# Reading substitutions in a minibinder interface

The target is a putative restriction endonuclease domain-containing protein from Cyanophyceae.

Target sequence: MVTTAITPPLVPPFSLEEWLLNPPDGTEWSNGQLLAKNGMTAKHGKLQARLASLWINYKNNEKVGGEVYTETPCYTINRGRCPDVAYLTPDLLAEHGDFNVLPQSFPLIAEIVSPTDKAEDIFAKANEYLSSGCAEIWLIFPESQWVIIITSDERFLFTIGEQAATQIILRGFKISIDELLA

Starting binder: MSKGKKPFSGRFIAALKELLEVFKNEPEIREFVKYLLRIARDYGGDPEVRHKVIRSFLILRVEKKKYLKRLAAQ

A model of the two together, with the target as the first chain:
């Protein structure tokens, strides 16, 4: 047995560069670690599918173009991310075409928060996206029944009995929290 | 070489070098790739340099797909 030296926290042998070349399904890479986005529940999956469908229908009905994605990898600043739902604007879709890993964040992102997620990690990831090309992020808390929308300038909170609306990207889309979370 | 160095993986460097062959008839792109290889070698420990190399590679990978598609259509 070789004597183990004291090192920083052990990580998978998987570098960011290797993730970027071929990201394993359902993973992210941050701070030297390959992270699994495990814990998909029926509730999470239903909400993810519903929101993606709502954004797809809206962009098609309004003929605004762009594309909606689920669990599609993007590169932020020295990290690899895989947002639950994302929308790529027409200009960026034209620029990046059939990408493998988007070279920046998507401009509109939704993240569905698990009860086991730490609040500081959720908001740090939101700031990371906003620093990497995201203009608007939706943080959806299905257990608390809250939706928080964050842009560079403003933060909005919506609860049961209210409607959440897109602020900068896909402007004009709105959804009652009751319907989104049902 | 060890001072300030944080080497990129061999697979990543190989992927970046492949772009020299893909774009052999595109001198401006080839020179940019050579530049990326130099700063990756010499300054790969700087997070801003790492970011620039990575982001540029991802953009060039999209450009490679477009380029090869145009060549196949000729």
């Amino acid at each position: 047995m070789v004597t183990t030296a004291i090192t920083p926290p052990l990580v998978p042998p998987f570098s960011l560069e290797e993730w970027l070349l071929n990201p394993p399904d359902g993973t992210e890479w941050s701070n030297g670690q390959l992270l699994a986005k495990n814990g998909m529940t029926a509730k999470h999956g239903k909400l993810q599918a519903r929101l993606a469908s709502l954004w797809i229908n809206y962009k098609n009905n309004e003929k605004v173009g762009g594309e909606v994605y689920t669990e599609t990898p993007c590169y932020t600043i020295n990290r690899g991310r895989c947002p639950d739902v994302a929308y790529l604007t027409p200009d960026l879709l034209a620029e990046h075409g059939d990408f493998n890993v988007l070279p920046q964040s998507f401009p509109l992102i939704a993240e569905i928060v698990s009860p086991t997620d730490k609040a500081e990690d959720i908001f740090a990831k939101a700031n990371e996206y906003l620093s990497s090309g995201c203009a608007e992020i939706w943080l959806i808390f299905p257990e608390s029944q809250w939706v928080i929308i964050i842009t560079s300038d403003e933060r909005f909170l919506f609860t049961i009995g209210e409607q959440a609306a897109t602020q900068i990207i896909l402007r004009g889309f709105k959804i009652s929290i009751d319907e989104l979370l049902a | 070489m060890s001072k300030g160095k944080k080497p990129f993986s061999g697979r990543f460097i190989a992927a970046l070098k492949e772009l020299l062959e893909v774009f052999k008839n595109e001198p401006e792109i080839r020179e940019f790739v050579k530049y990326l290889l130099r700063i990756a070698r010499d300054y790969g420990g700087d997070p801003e340099v790492r970011h620039k190399v990575i982001r540029s590679f991802l953009i060039l990978r999209v450009e490679k797909k477009k380029y090869l598609k145009r060549l196949a259509a000729q």

Every structure and outcome here is computed rather than measured, with each effect judged by comparing predicted interfaces.

## Mutant 1

Problem: What does Lys52Phe + Lys65Arg, in binder helix 3, do to the starting design?

Solution: Predicted binding is essentially unchanged. Neither side chain at 52 steadily touches the target. Arg65 keeps the hydrogen bond to the target's Asn100 but trades a salt bridge and backbone hydrogen bond with Asp98 for packing. The starting design remains the running best.

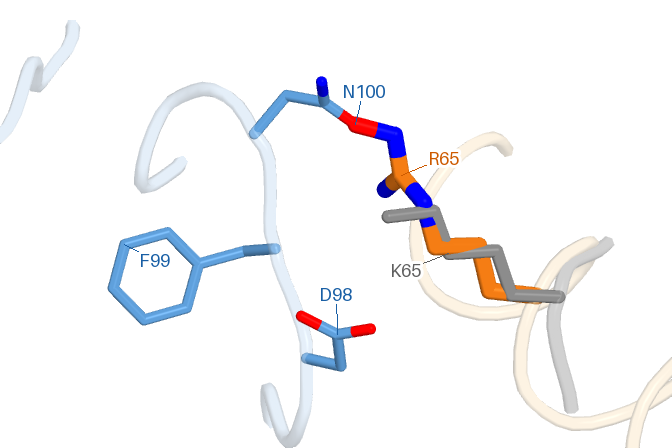
Lys65Arg beside the target's Asp98 and Asn100, with the old side chain gray, the new one orange and target residues blue. Each close-up shows one of several predicted models, with close polar atoms joined by dashes; a bond that most other predictions lack is treated as absent in the text.

## Mutant 2

Problem: How does His51Ile + Lys65Ser, also in helix 3, fare?

Solution: It brings a large predicted loss. Isoleucine still packs against the target's Ile77 but cannot make histidine's hydrogen bond to Tyr75. Serine, much shorter than lysine, only grazes the target's Asp98 and misses Asn100. Either change could be responsible.

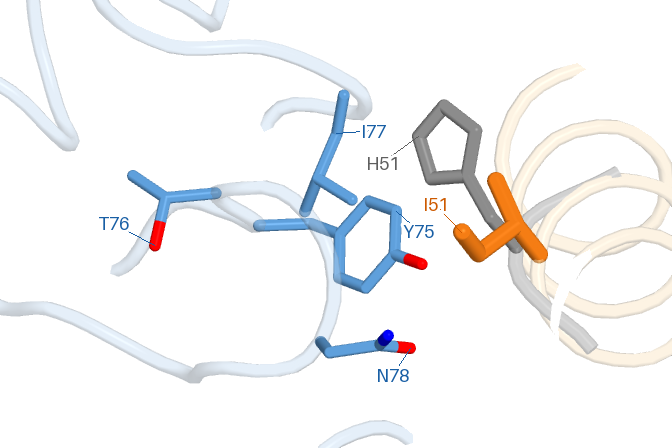
His51Ile with the target's Tyr75, Ile77 and Asn78.

## Mutant 3

Problem: What follows from Arg61Gln + Lys65Arg, a turn apart on helix 3?

Solution: The pair is predicted to weaken binding. Arg61 hydrogen-bonded to the target's Leu20 backbone and lay against Asn100; glutamine makes no lasting contact. Arg65 now merely packs against Asn100. Since mutant 1 tolerated Arg65, suspicion falls on Gln61.

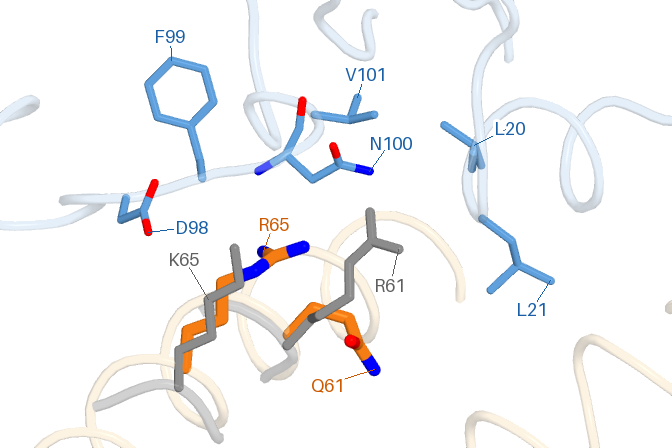
Arg61Gln + Lys65Arg near the target's Leu20, Asp98 and Asn100.

## Mutant 4

Problem: What about Ser9Met + Arg55Ile, in the binder's N-terminal loop and helix 3?

Solution: The result is a predicted loss. Both positions go from glancing contact to packing, Met9 against the target's Glu17 and Ile55 against Tyr75. However, binder Pro47 loses its backbone hydrogen bond to the target's Asn78, and binder Leu58 leaves Leu20, which may outweigh the additions.

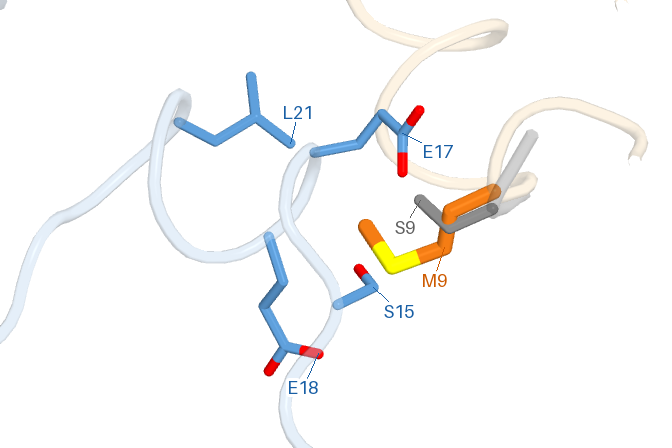
Ser9Met beside the target's Ser15, Glu17 and Glu18.

## Mutant 5

Problem: What happens with Arg11Lys + Arg50Tyr, in helices 1 and 3?

Solution: The predicted loss is large, and the binder cannot be placed reliably. Arg11 formed a salt bridge with the target's Glu18, and Arg50 with Glu17. Lysine keeps a positive charge while tyrosine does not, so position 50 is a plausible but unproven cause.

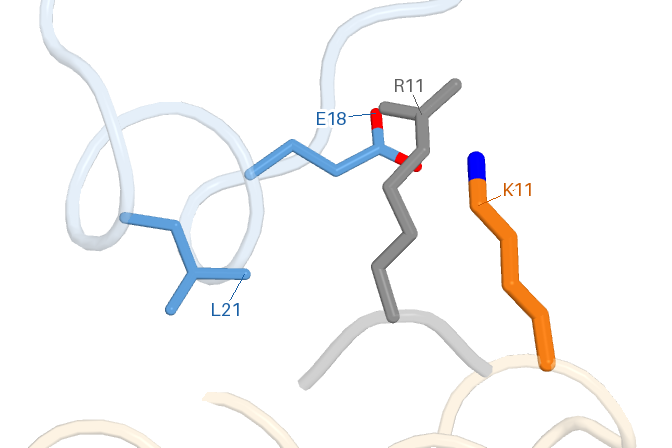
Arg11Lys, overlaid on the earlier design's pose, near the target's Glu18 and Leu21.

## Mutant 6

Problem: How does Phe8Trp + Arg55Tyr, in the N-terminal loop and helix 3, compare?

Solution: It is predicted to strengthen binding. Tyr55 packs against the target's Pro103, which arginine only brushed; aromatic rings often sit well on proline. Trp8 touches the target's Glu17 less than phenylalanine did, but neighbouring Ser9 gains hydrogen bonds to Glu17 and Glu18. Both substitutions carry forward in the new running best.

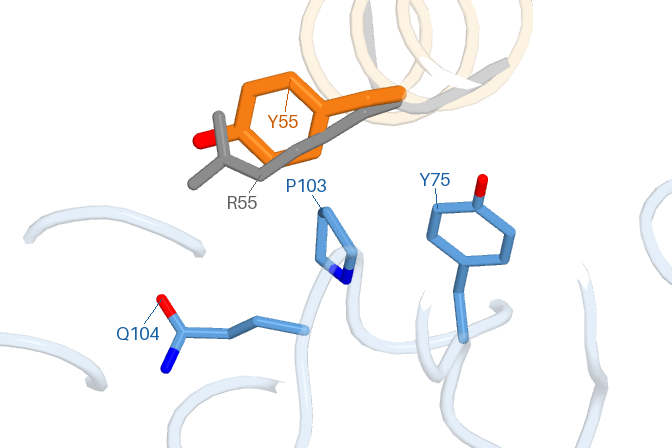
Arg55Tyr with the target's Tyr75, Pro103 and Gln104.

## Mutant 7

Problem: What is the effect of Phe12Trp + Ile59Leu, in helices 1 and 3?

Solution: Predicted binding weakens sharply. Position 12 still packs against the target's Glu17 and Leu21, and position 59 against Pro103. Binder Ile54 slips off the target's Leu16, but the contacts hardly explain so large a drop.

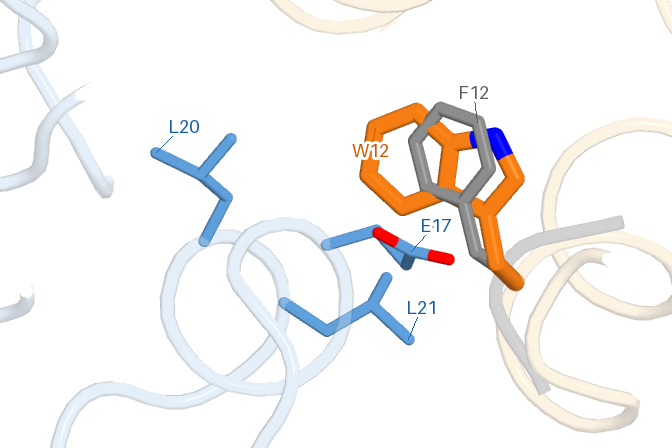
Phe12Trp beside the target's Glu17, Leu20 and Leu21.

## Mutant 8

Problem: How does helix 3 take His51Phe + Val62Tyr?

Solution: A large predicted loss follows. Phe51 preserves packing against the target's Tyr75 and Ile77 but, like Ile51, lacks the hydrogen bond to Tyr75. Bulky Tyr62 keeps the target's His96 while exchanging Phe99 for Gly97 and Asp98. Binder Lys65 also loses its bond to Asn100, perhaps disturbed by the nearby ring.

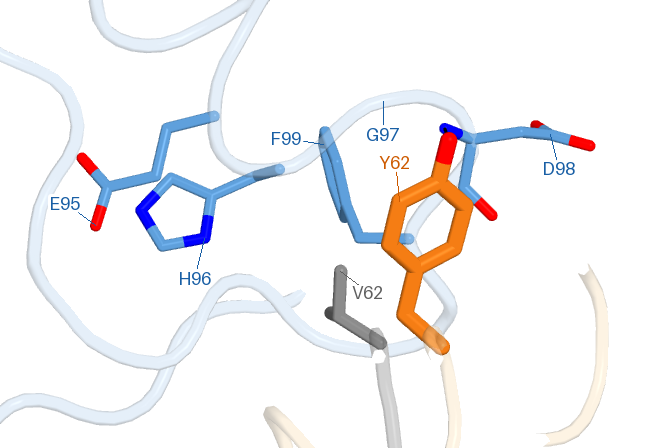
Val62Tyr along the target's Glu95 to Phe99.

## Mutant 9

Problem: What comes of Leu58Ile + Ile59Tyr, adjacent in helix 3?

Solution: This mutant is predicted to weaken binding greatly. Ile58 retains leucine's target partners, Leu20, Tyr75 and Pro103. Tyr59 gives up Pro103 and only skims the target's Glu95. That lost nonpolar contact may matter, though altered branching at 58 could too.

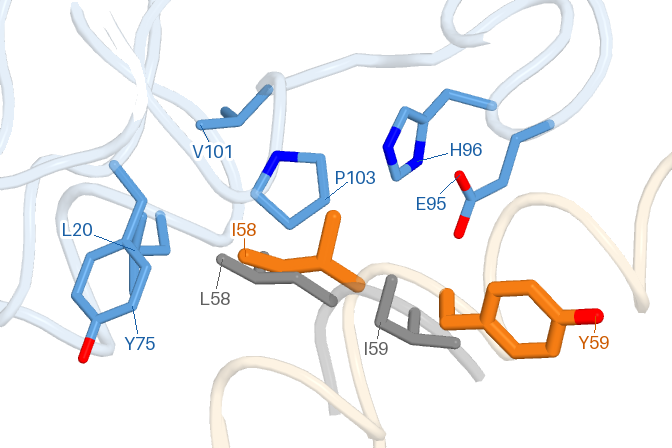
Leu58Ile + Ile59Tyr among the target's Leu20, Tyr75, Glu95 and Pro103.

## Mutant 10

Problem: Where does Ile59Leu + Arg61Leu, in helix 3, lead?

Solution: It leads to a steep predicted loss. Leu59 still meets the target's Pro103, but Leu61 cannot hydrogen-bond to the Leu20 backbone and also leaves Asn100. Mutant 7 shared Ile59Leu, so position 61 cannot take all the blame with certainty.

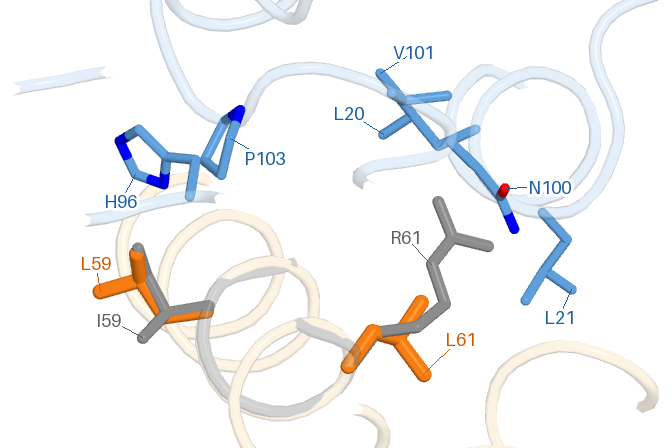
Ile59Leu + Arg61Leu near the target's Leu20, Asn100 and Pro103.

## Mutant 11

Problem: What does Ile54Leu + Phe57Tyr, in mid helix 3, do?

Solution: It gives a predicted gain. Leu54 keeps the target's Leu16, Leu20 and Tyr75 and adds Glu17, while Tyr57 stays against Leu21. Binder Trp8 now packs against Glu17, and binder His51 gains a backbone hydrogen bond with Asn78. Branching farther from the backbone may help leucine fit. Both substitutions join the running best.

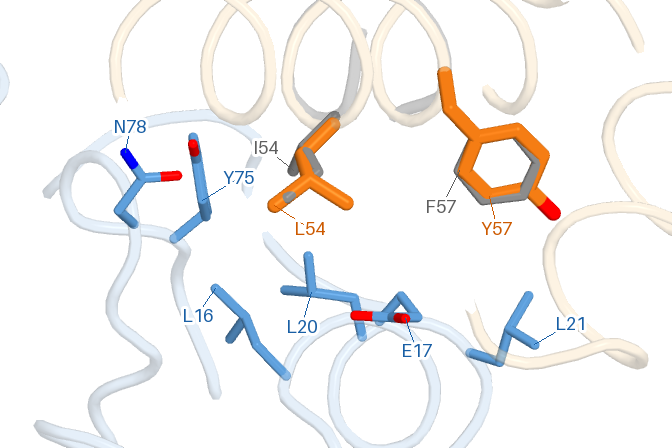
Ile54Leu + Phe57Tyr with the target's Leu16, Glu17, Leu20, Leu21 and Tyr75.

## Mutant 12

Problem: What if Trp8Phe + Leu54Ile restores the original loop and helix 3 residues at these positions?

Solution: Predicted binding falls markedly. Phe8 still packs against the target's Glu17, but Ile54 does not, and binder His51 loses its bond with Asn78. This suggests that at least one of Trp8 and Leu54 matters, since Tyr55 and Tyr57 are still present.

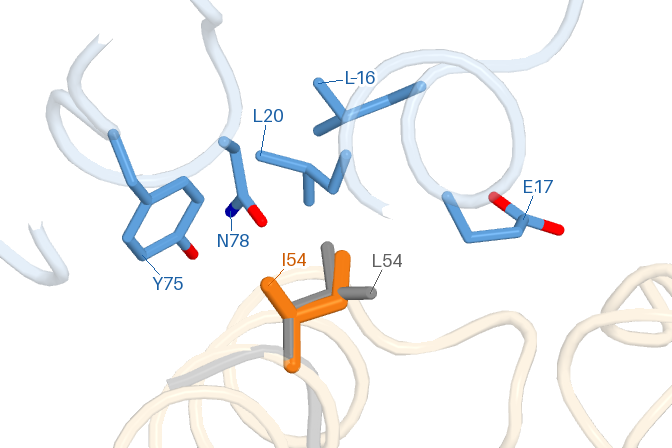
Leu54Ile among the target's Leu16, Glu17, Leu20, Tyr75 and Asn78.

## Mutant 13

Problem: How does Ala15Leu + Leu54Lys, in helices 1 and 3, turn out?

Solution: It shows a large predicted loss, with no trustworthy binding arrangement. Ala15 scarcely touched the target's Leu21, whereas Leu54 nestled against Leu16, Leu20 and Tyr75. A charge in that largely nonpolar patch is probably costly, although Leu15 may contribute.

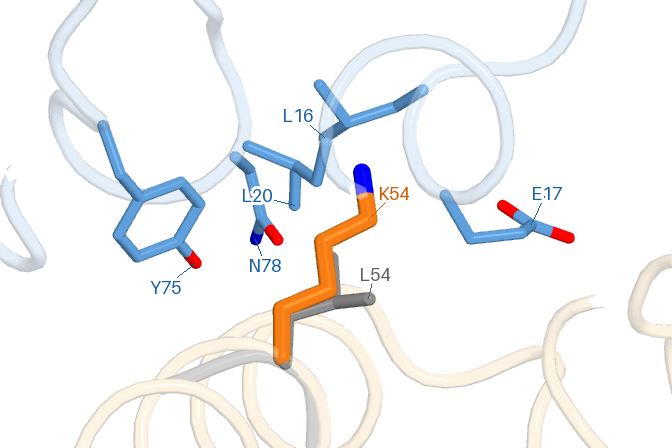
Leu54Lys, overlaid on the earlier design's pose, near the target's Leu16, Glu17, Leu20 and Tyr75.

## Mutant 14

Problem: And Phe12Lys + Lys65Val, in helices 1 and 3?

Solution: The pair is predicted to weaken binding severely, leaving the binder's placement uncertain. Phe12 covered the target's Glu17 and Leu21, and Lys65 hydrogen-bonded to Asp98 and Asn100. Lysine lacks the flat ring and valine the polar tip, so both roles are probably compromised.

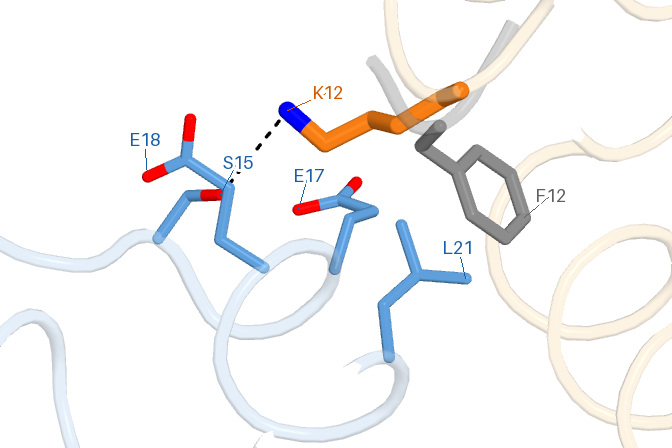
Phe12Lys, overlaid on the earlier design's pose, beside the target's Glu17 and Leu21.

## Mutant 15

Problem: What results from Trp8Glu + Arg61Gln, in the N-terminal loop and helix 3?

Solution: This is a predicted loss. Glu8 no longer contacts the target's Glu17, possibly through charge repulsion, and binder Ser9 lets go of it too. Gln61 forfeits arginine's hydrogen bonds to the target's Leu20 and Leu21 backbone and its packing against Asn100.

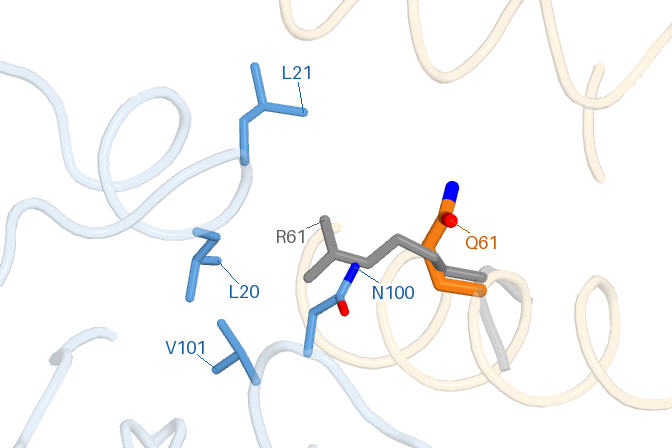
Arg61Gln near the target's Leu20, Leu21 and Asn100.

## Mutant 16

Problem: How does Leu54Tyr + Arg61His, in helix 3, compare?

Solution: Predicted binding holds about level. Tyr54 keeps leucine's partners, reaches the target's Asn78 and hydrogen-bonds to Glu17. His61 drops the backbone bonds but hydrogen-bonds to the target's Asn100. Both may be tolerated, or one may offset the other. The running best stays as it is.

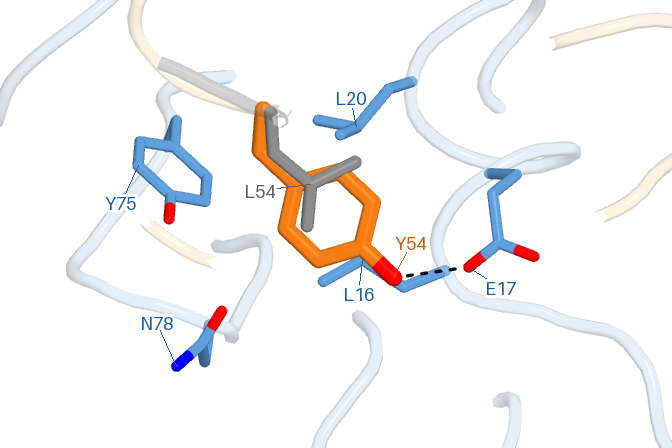
Leu54Tyr among the target's Leu16, Glu17, Leu20, Tyr75 and Asn78.

## Mutant 17

Problem: What does Arg11Leu + Leu58Phe, in helices 1 and 3, bring?

Solution: It brings a heavy predicted loss. Leu11 only grazes the target's Leu21, where arginine packed, and Phe58 loses Tyr75. Binder residues His51, Ile59 and Arg61 also shed contacts, suggesting that the larger ring may unsettle helix 3.

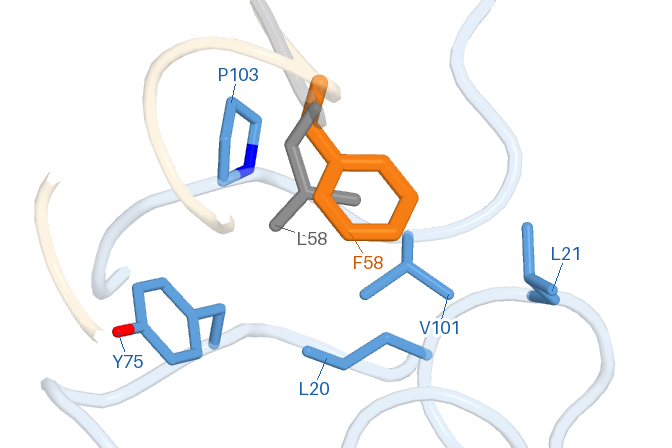
Leu58Phe with the target's Leu20, Tyr75 and Pro103.

## What this target wants

The best design overall is mutant 11, carrying Phe8Trp + Ile54Leu + Arg55Tyr + Phe57Tyr, and it is predicted to bind more strongly than the starting design.

Final binder: MSKGKKPWSGRFIAALKELLEVFKNEPEIREFVKYLLRIARDYGGDPEVRHKVLYSYLILRVEKKKYLKRLAAQ

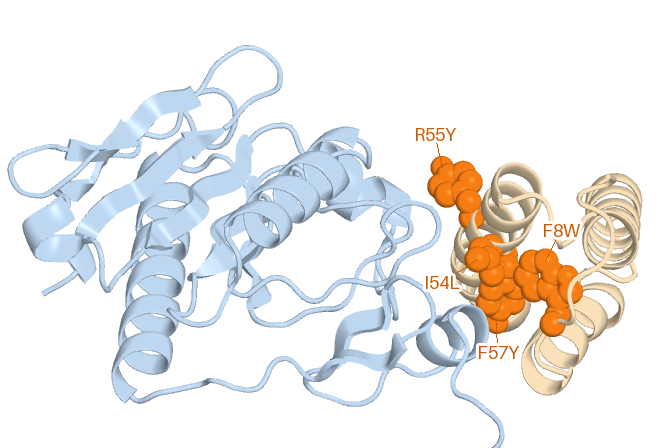
The final complex, with the target pale blue, the binder pale orange and side chains that differ from the start as orange spheres.

Substitutions always came in pairs, so single-position preferences are inferences. The predictions favor a nonpolar core on binder helix 3: Leu54, or possibly tyrosine, and Leu58 against the target's Leu20 and Tyr75, with Tyr55 and Ile59 against Pro103 and compact Val62 against His96. Aromatic binder residues Trp8, Phe12 and Tyr57 cover the target's Glu17 and Leu21, with Arg11 also lying against Leu21.

Around that core, the predictions favor polar partners on the binder: Ser9 and Arg50 for the target's Glu17, His51 for Tyr75, Arg61 for the Leu20 and Leu21 backbone, and a long, positive residue at 65 for Asp98 and Asn100. Histidine may also serve at 61.

They disfavor lysine at binder positions 12 or 54, glutamate at 8, nonpolar residues at 51 or 61, short side chains at 65, and extra bulk at 58, 59 or 62. Even swaps between leucine and isoleucine call for caution, because they can keep the same neighbours yet accompany a large predicted loss.